Redesigning a binder against Mtq2-Trm112, change by change

Near the far end of the target's chain, in a loop, lies a threonine whose hydroxyl and backbone can both take part in hydrogen bonds. Around it the site is mixed: acidic residues share the same loop, while a helix offers two phenylalanines and other greasy side chains. A binder must satisfy both. The target is methyltransferase mtq2-trm112 from Vairimorpha, and the binder is a minibinder of 82 residues. Structures and outcomes alike were computed, by scoring interfaces that a model had built, and nothing here was measured.

Target: MKIFVQAVFKCQRCTFNTNTILNIEEQRHVETNYNTELLKGFLENNEMKEFLKRLQPQFDFLTDDDITNPLVSKNVKTLLFEIDIVNGYLQCEGCKLIYPIRDSILDTVDCIEQ

Starting design: SEVEERVTDYLDDKYGATVEDILLFAQSSRGTRFLALVLFTIDGKEYNAVLFVEYDPETDSIEVLRQRISDSDNGEEVVLNN

Predicted starting complex, target first:
């Protein structure tokens, strides 16, 4: 799973809760080659800046300048697209539903209830 | 891919949009659910979209479960009328 997927993820059961906790069991670095115009409308958005602030404690290479200027930040590109979560899960903070990450795929079909 | 073509057709049919670029993220090991990150234009104006889609490989069809469209210049969410 690319961290960008978590940034845009909304819990399928909660209507108003979009916050998730990422649990990492295994990660790797990946190279990416994508059109930066795909990201322009997402990275200038206040929701993305709030997401990056929430992740800052978990990813301490992320600076305040990166959050202020995400379009030009190598660290934001690394965070969102060059870290692949191979195994782990997302957990909805509201309803506690678990979305497993296996073989780099966030599974939204075969979820785990708590 | 077929899913990219179905997303392109959906945006063209619904909004008269031209898809400029698209990136897919799998959301199931079964190949039946995807997140699509899209850059598209309508009359020269650029938009970014995130689409969550169900894909049926038997019928080669999609169902759009959720979408969010943003103005590419300011990141504000927009509602487009078809």

The threonine is T108. In the modelled starting complex, the binder's loop at Q27 and its strand residue R33 both reach it. Nearby, R30 pairs with the target's D110. Farther along, the binder's L37, N48 and V50 meet the target's F42, L37 also touches F4, and R68 pairs with E47. Each trial below is compared with the running best, which at first is this starting design.

Trial 1. Two changes were made on the binder's strands: L to F at position 23 and R to A at position 33. L23 only grazed the target's L38, whereas R33 hydrogen-bonded to Q12 and T108, including the backbone of T108, and lay against V109. The pair came out far behind in the prediction, so the running best stayed. F23 still only grazed L38, and A33 kept just slight contact with T108 and V109. The lost hydrogen bonds are a likely reason, though the two changes were not separated.

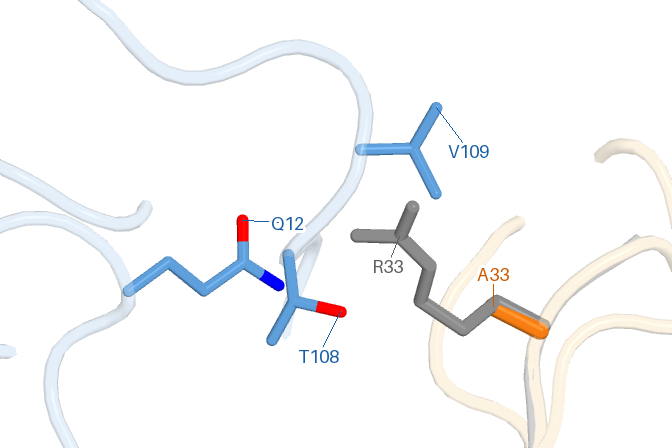
Close-up of R to A at position 33, with the old side chain gray, the new one orange and the target's Q12, T108 and V109 blue. Dashes in these pictures mark polar contacts in a single prediction; the text counts only contacts that most of the models share.

Trial 2. R33 was changed again, this time R to S, together with L to F at position 37, on the same strand. R33 made the hydrogen bonds just described; L37 sat against the target's F4, L38 and F42. In the prediction this design, too, fell far behind, and neither change was kept. S33 had no steady contact with the target. F37 touched L38, L39 and F42 but no longer F4. Serine is probably too short to replace arginine's contacts, but F37 may share the blame.

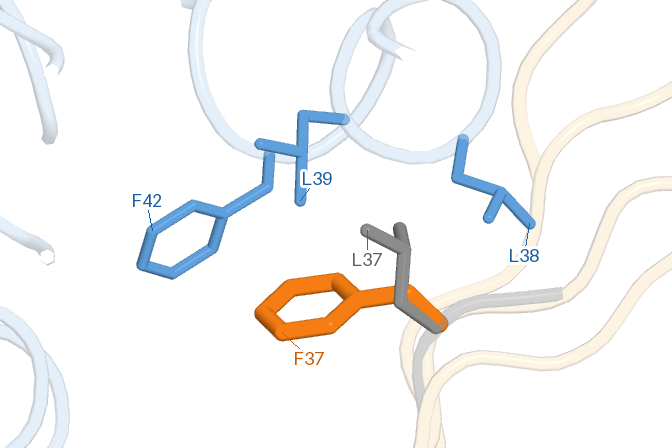
Close-up of L to F at position 37, the old binder laid onto the new pose, with the target's L38, L39 and F42.

Trial 3. One change, Q to F at position 27, in the loop beside T108. Q27 bonded to T108 through its own backbone and also rested against that residue. Predicted binding came out far behind the running best, which was left as it was. F27 touched V5 and T108, but the backbone hydrogen bonds were gone, and R33 lost its own bonds to T108. Phenylalanine's bulk may have pushed the loop out of place.

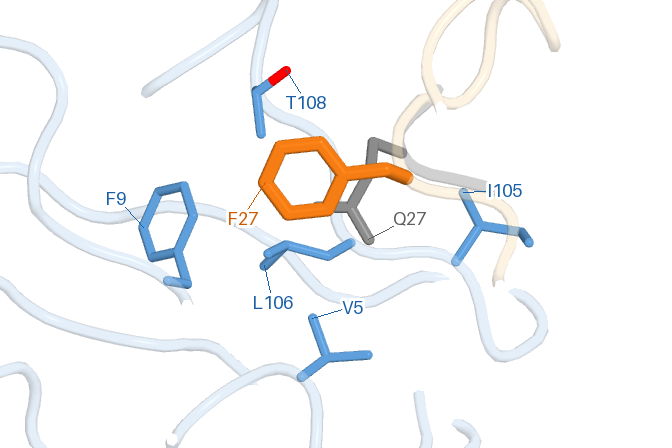
Close-up of Q to F at position 27, with the target's V5, F9, I105, L106 and T108.

Trial 4. Here R to E at position 33 was paired with S to T at position 72, in a loop. R33 still held Q12 and T108 and touched V109; S72 made only faint contact with the target's K40 and G41. The prediction again put the design far behind, and both changes were dropped. E33 kept V109 but none of the hydrogen bonds, while T72 rested on K40. A negative charge probably suits this loop badly, since D107 and D110 lie on either side of T108.

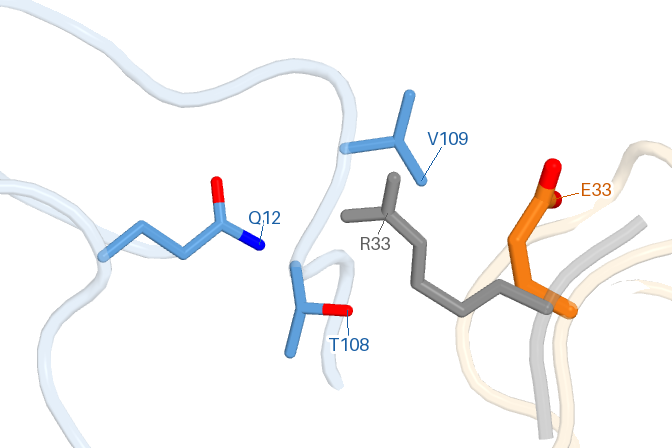
Close-up of R to E at position 33, with the target's Q12, T108 and V109.

Trial 5. Position 27 was changed once more, Q to V, with the same starting contacts: backbone hydrogen bonds to T108 and packing against it. This design came out ahead in the prediction and became the running best, carrying V27 forward. V27 kept every one of those contacts, and its neighbor S28 gained a backbone hydrogen bond with the target's L106. A modest nonpolar side chain seems to fit here without disturbing the loop.

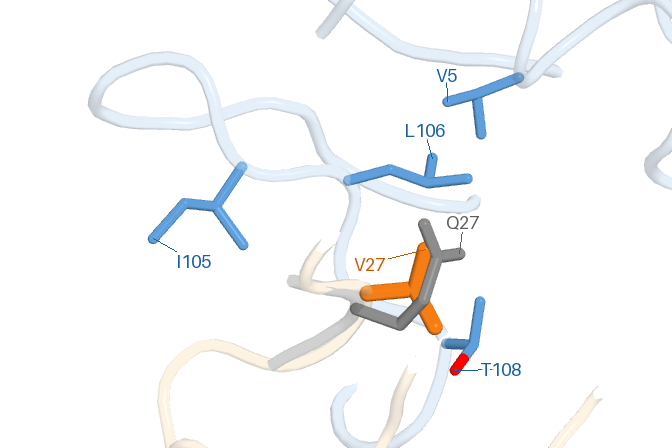
Close-up of Q to V at position 27, with the target's V5, I105, L106 and T108.

Trial 6. The changes were V to H at position 27 and L to F at position 39, a strand residue. V27 held T108 as before, and L39 lay against the target's E37 and L38. Together they came out far behind in the prediction, so V27 and L39 remained. H27 touched L106 and T108 but kept only part of the backbone bonding, and S28 lost its bond with L106. F39 had the same partners as L39. The weakened loop contacts are the likelier cause, though F39 was not tested alone.

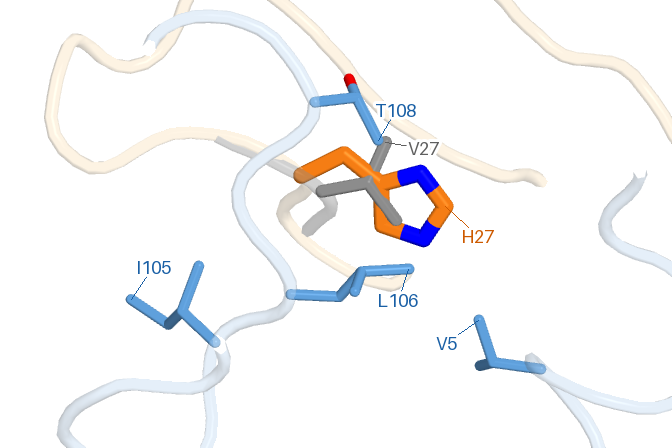
Close-up of V to H at position 27, with the target's V5, I105, L106 and T108.

Trial 7. A single change, L to N at position 37, on the strand facing the target's helix. In the running best, L37 packed against F4 and F42. Predicted binding dropped far behind, and L37 was kept. N37 touched only L38, and N48 also lost its packing on F42. A polar side chain is probably a poor partner for two phenylalanines.

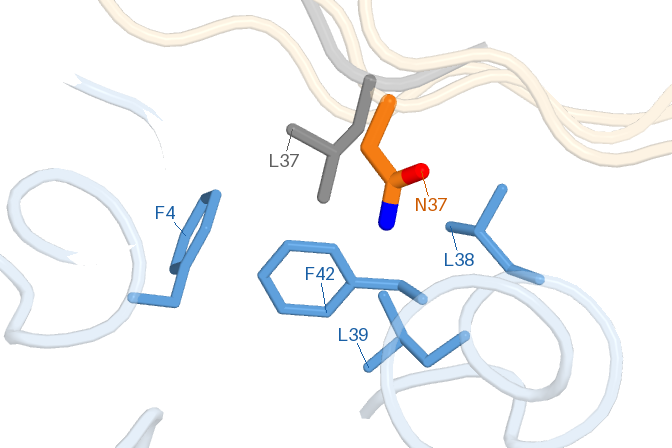
Close-up of L to N at position 37, with the target's F4, L38, L39 and F42.

Trial 8. Two serines became arginines: S to R at position 29, in the loop, and S to R at position 70, on a strand. S29 hydrogen-bonded to D107, while S70 had no steady contact. The design came out ahead in the prediction, and both arginines were carried forward. R29 formed a salt bridge with D103, bonded to the backbone of R102 and packed on R102, I105 and D107. R70 formed a salt bridge with E47 and touched G41, F42 and N45. Positive charge near these acids is a plausible gain, but the share of each arginine is unknown.

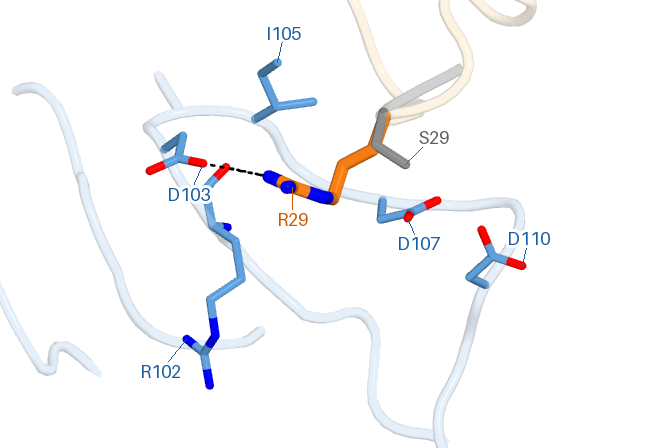
Close-up of S to R at position 29, with the target's R102, D103, I105, D107 and D110.

Trial 9. Two strand residues were cut down: L to A at position 37 and N to A at position 48. L37 packed on F4, L38, L39 and F42. The side chain of N48 hydrogen-bonded to the backbone of E37, L38 and G41, and it also lay against F42. The prediction placed this design ahead, making it the running best with both alanines. A37 kept F4 and F42, and A48 touched G41 and F42. The contact list, shorter by several hydrogen bonds, does not explain the gain; small nonpolar side chains may simply sit more easily here.

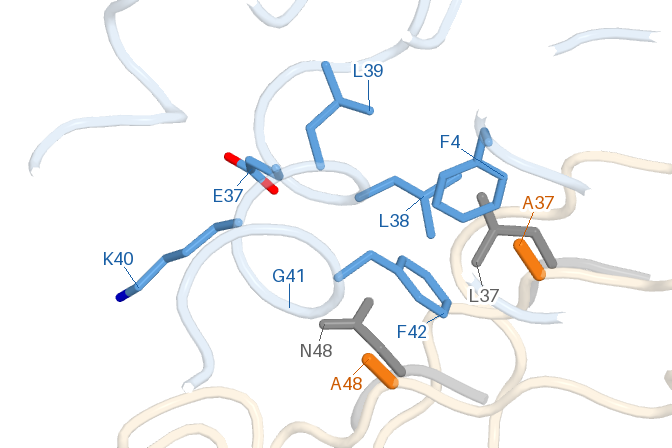
Close-up of L to A at position 37 and N to A at position 48, with the target's F4, E37, L38, L39, K40, G41 and F42.

Trial 10. On the first strand, I to M at position 22 came with A to P at position 26. I22 had no steady contact with the target, and A26 only brushed I105 and L106. The design came out level with the running best in the prediction, which was left unchanged. M22 and P26 had the same contacts, or lack of them, as the residues they replaced, which fits the flat result.

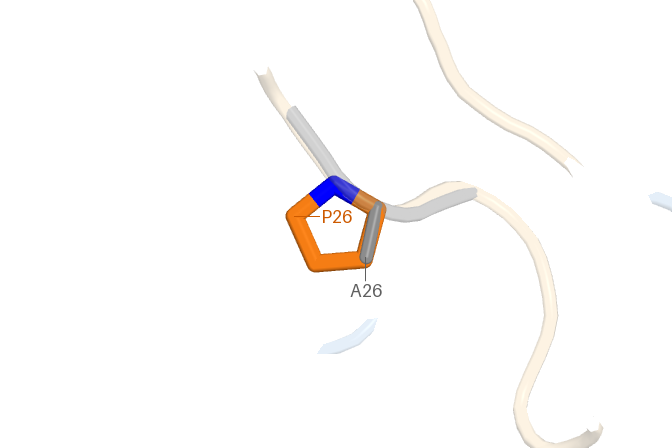
Close-up of A to P at position 26, where no target residue is close enough to be drawn.

Trial 11. R33 was tested alone, R to L. It now hydrogen-bonded to Q12 and the backbone of T108 and packed on V109. The change came out behind in the prediction, and R33 stayed. L33 made only slight contact with T108 and V109, and S28 and R30 both lost their packing on V109. Leucine has length but cannot form the hydrogen bonds, which probably matter here.

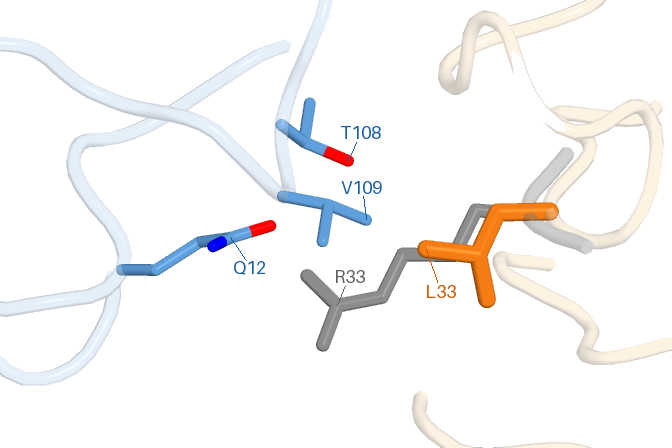
Close-up of R to L at position 33, with the target's Q12, T108 and V109.

Trial 12. The changes were F to M at position 25, on the first strand, and R to T at position 70. F25 packed on the target's K2, F4 and V5; R70 paired with E47 and touched N45. In the prediction the two together came out behind, so neither was adopted. M25 kept F4 and V5 but lost K2, while T70 had no steady contact. The lost salt bridge is one likely cost, with the loss of an aromatic ring possibly another.

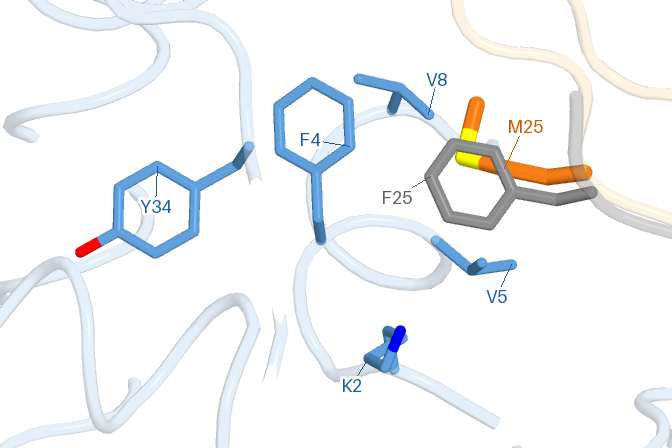
Close-up of F to M at position 25, with the target's K2, F4, V5, V8 and Y34.

Trial 13. R to E at position 29 was combined with A to L at position 48. R29 held D103 and the backbone of R102, and packed on R102, I105 and D107; A48 lay against G41 and F42. Predicted binding came out behind, and the running best kept R29 and A48. E29 paired with R102 but sat close to D107, which carries the same charge. L48 touched the same two residues as A48. Repulsion at position 29 is a reasonable suspect, though L48 cannot be cleared.

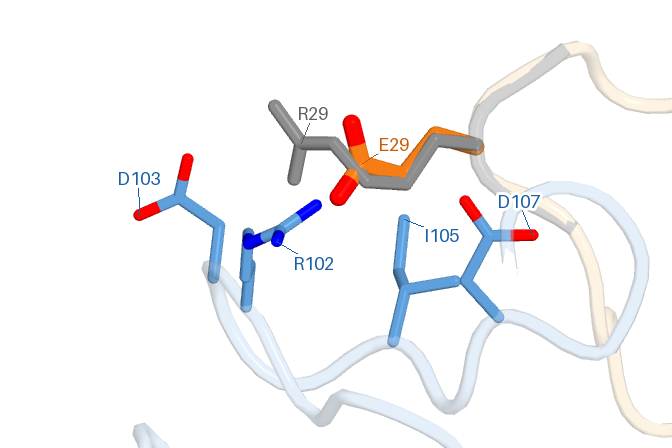
Close-up of R to E at position 29, with the target's R102, D103, I105 and D107.

Trial 14. V to K at position 27 was made with R to M at position 66, on the last strand. V27 held T108 through its backbone and side chain, and R66 packed on the target's F16. The pair fell far behind in the prediction and was set aside. K27 kept its bonds to T108 and added contact with V5, and M66 still packed on F16. The bond between S28 and L106 was lost, however, and R29 switched its salt bridge from D103 to D107. A charged side chain may be unwelcome beside V5, but the contacts do not settle it.

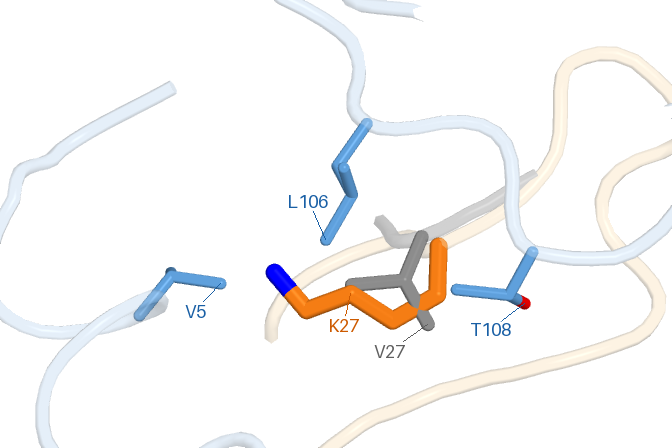
Close-up of V to K at position 27, with the target's V5, L106 and T108.

Trial 15. R to K at position 66 kept the charge. R66 packed on F16. The prediction showed no real difference, and R66 was retained. K66 packed on F16 as well, so either long, positively charged side chain seems to serve.

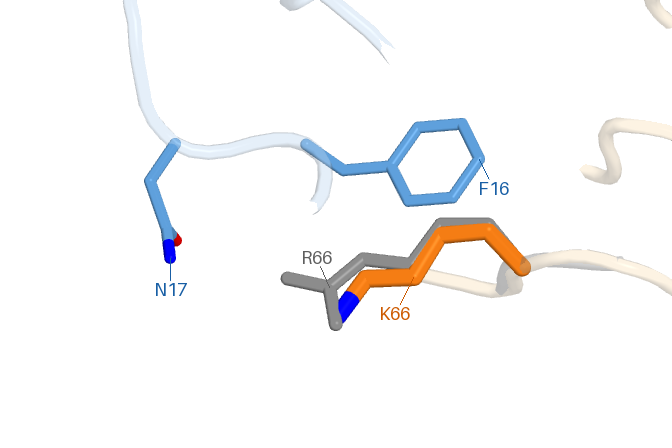
Close-up of R to K at position 66, with the target's F16 and N17.

Trial 16. The same swap, R to K, was made at position 68, where R68 formed a salt bridge with E47. It came out about even in the prediction, and R68 stayed. K68 made the same salt bridge, which suggests that the charge matters more than the exact side chain.

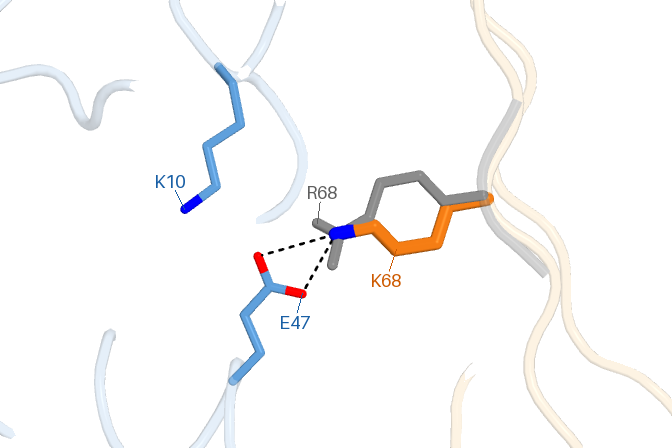
Close-up of R to K at position 68, with the target's K10 and E47.

Trial 17. A to P at position 26 was tried by itself. A26 only brushed I105 and L106. Predicted binding was again about equal to the running best, which kept A26. P26 made the same light contacts, in keeping with a position that adds little to the interface.

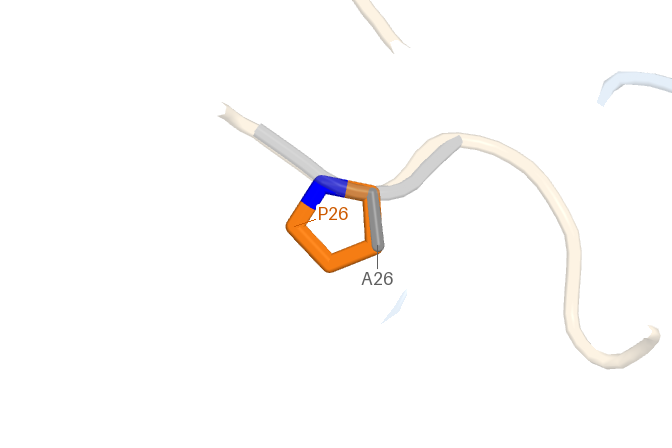
Close-up of A to P at position 26 as a single change, with no target residue near enough to be drawn.

The overall best is the design from trial 9, predicted to be far better than the start. It carries V27, R29, A37, A48 and R70.

Final design: SEVEERVTDYLDDKYGATVEDILLFAVSRRGTRFLAAVLFTIDGKEYAAVLFVEYDPETDSIEVLRQRIRDSDNGEEVVLNN

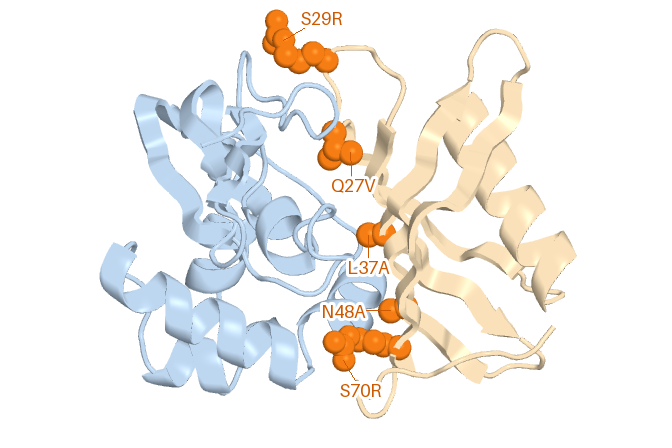
The whole final complex, with the target pale blue, the binder pale orange and the side chains that differ from the start shown as orange spheres.

What the predictions favor on this target is a binder that treats the loop around T108 and the helix around F42 differently. At the loop, position 33 should stay arginine: A, S, E and L all came out behind, and L did so alone. Position 27 favors valine, small and nonpolar, with the backbone bonds to T108 intact. Phenylalanine did badly there by itself, and histidine and lysine did badly in company. Position 29 appears to want a positive charge facing D103 and D107, though both R and E were tested alongside other changes.

At the helix, position 37 needs a nonpolar side chain against F4 and F42. Asparagine failed there alone in the prediction, while alanine did well together with A48. Small and nonpolar also looks suitable at position 48, with the same caveat. Positions 68 and 70 can place positive charge by E47; lysine served as well as arginine at 68, but the case for R70 rests on paired changes. F25, against K2, F4 and V5, is probably worth keeping, though its only replacement was tested together with the loss of R70.

The things to avoid are negative charge near the loop's aspartates, polar groups against the phenylalanines, and bulk at position 27 that costs the backbone its bonds. Positions 26 and 66 tolerated the swaps tried alone, so they offer freedom more than gain.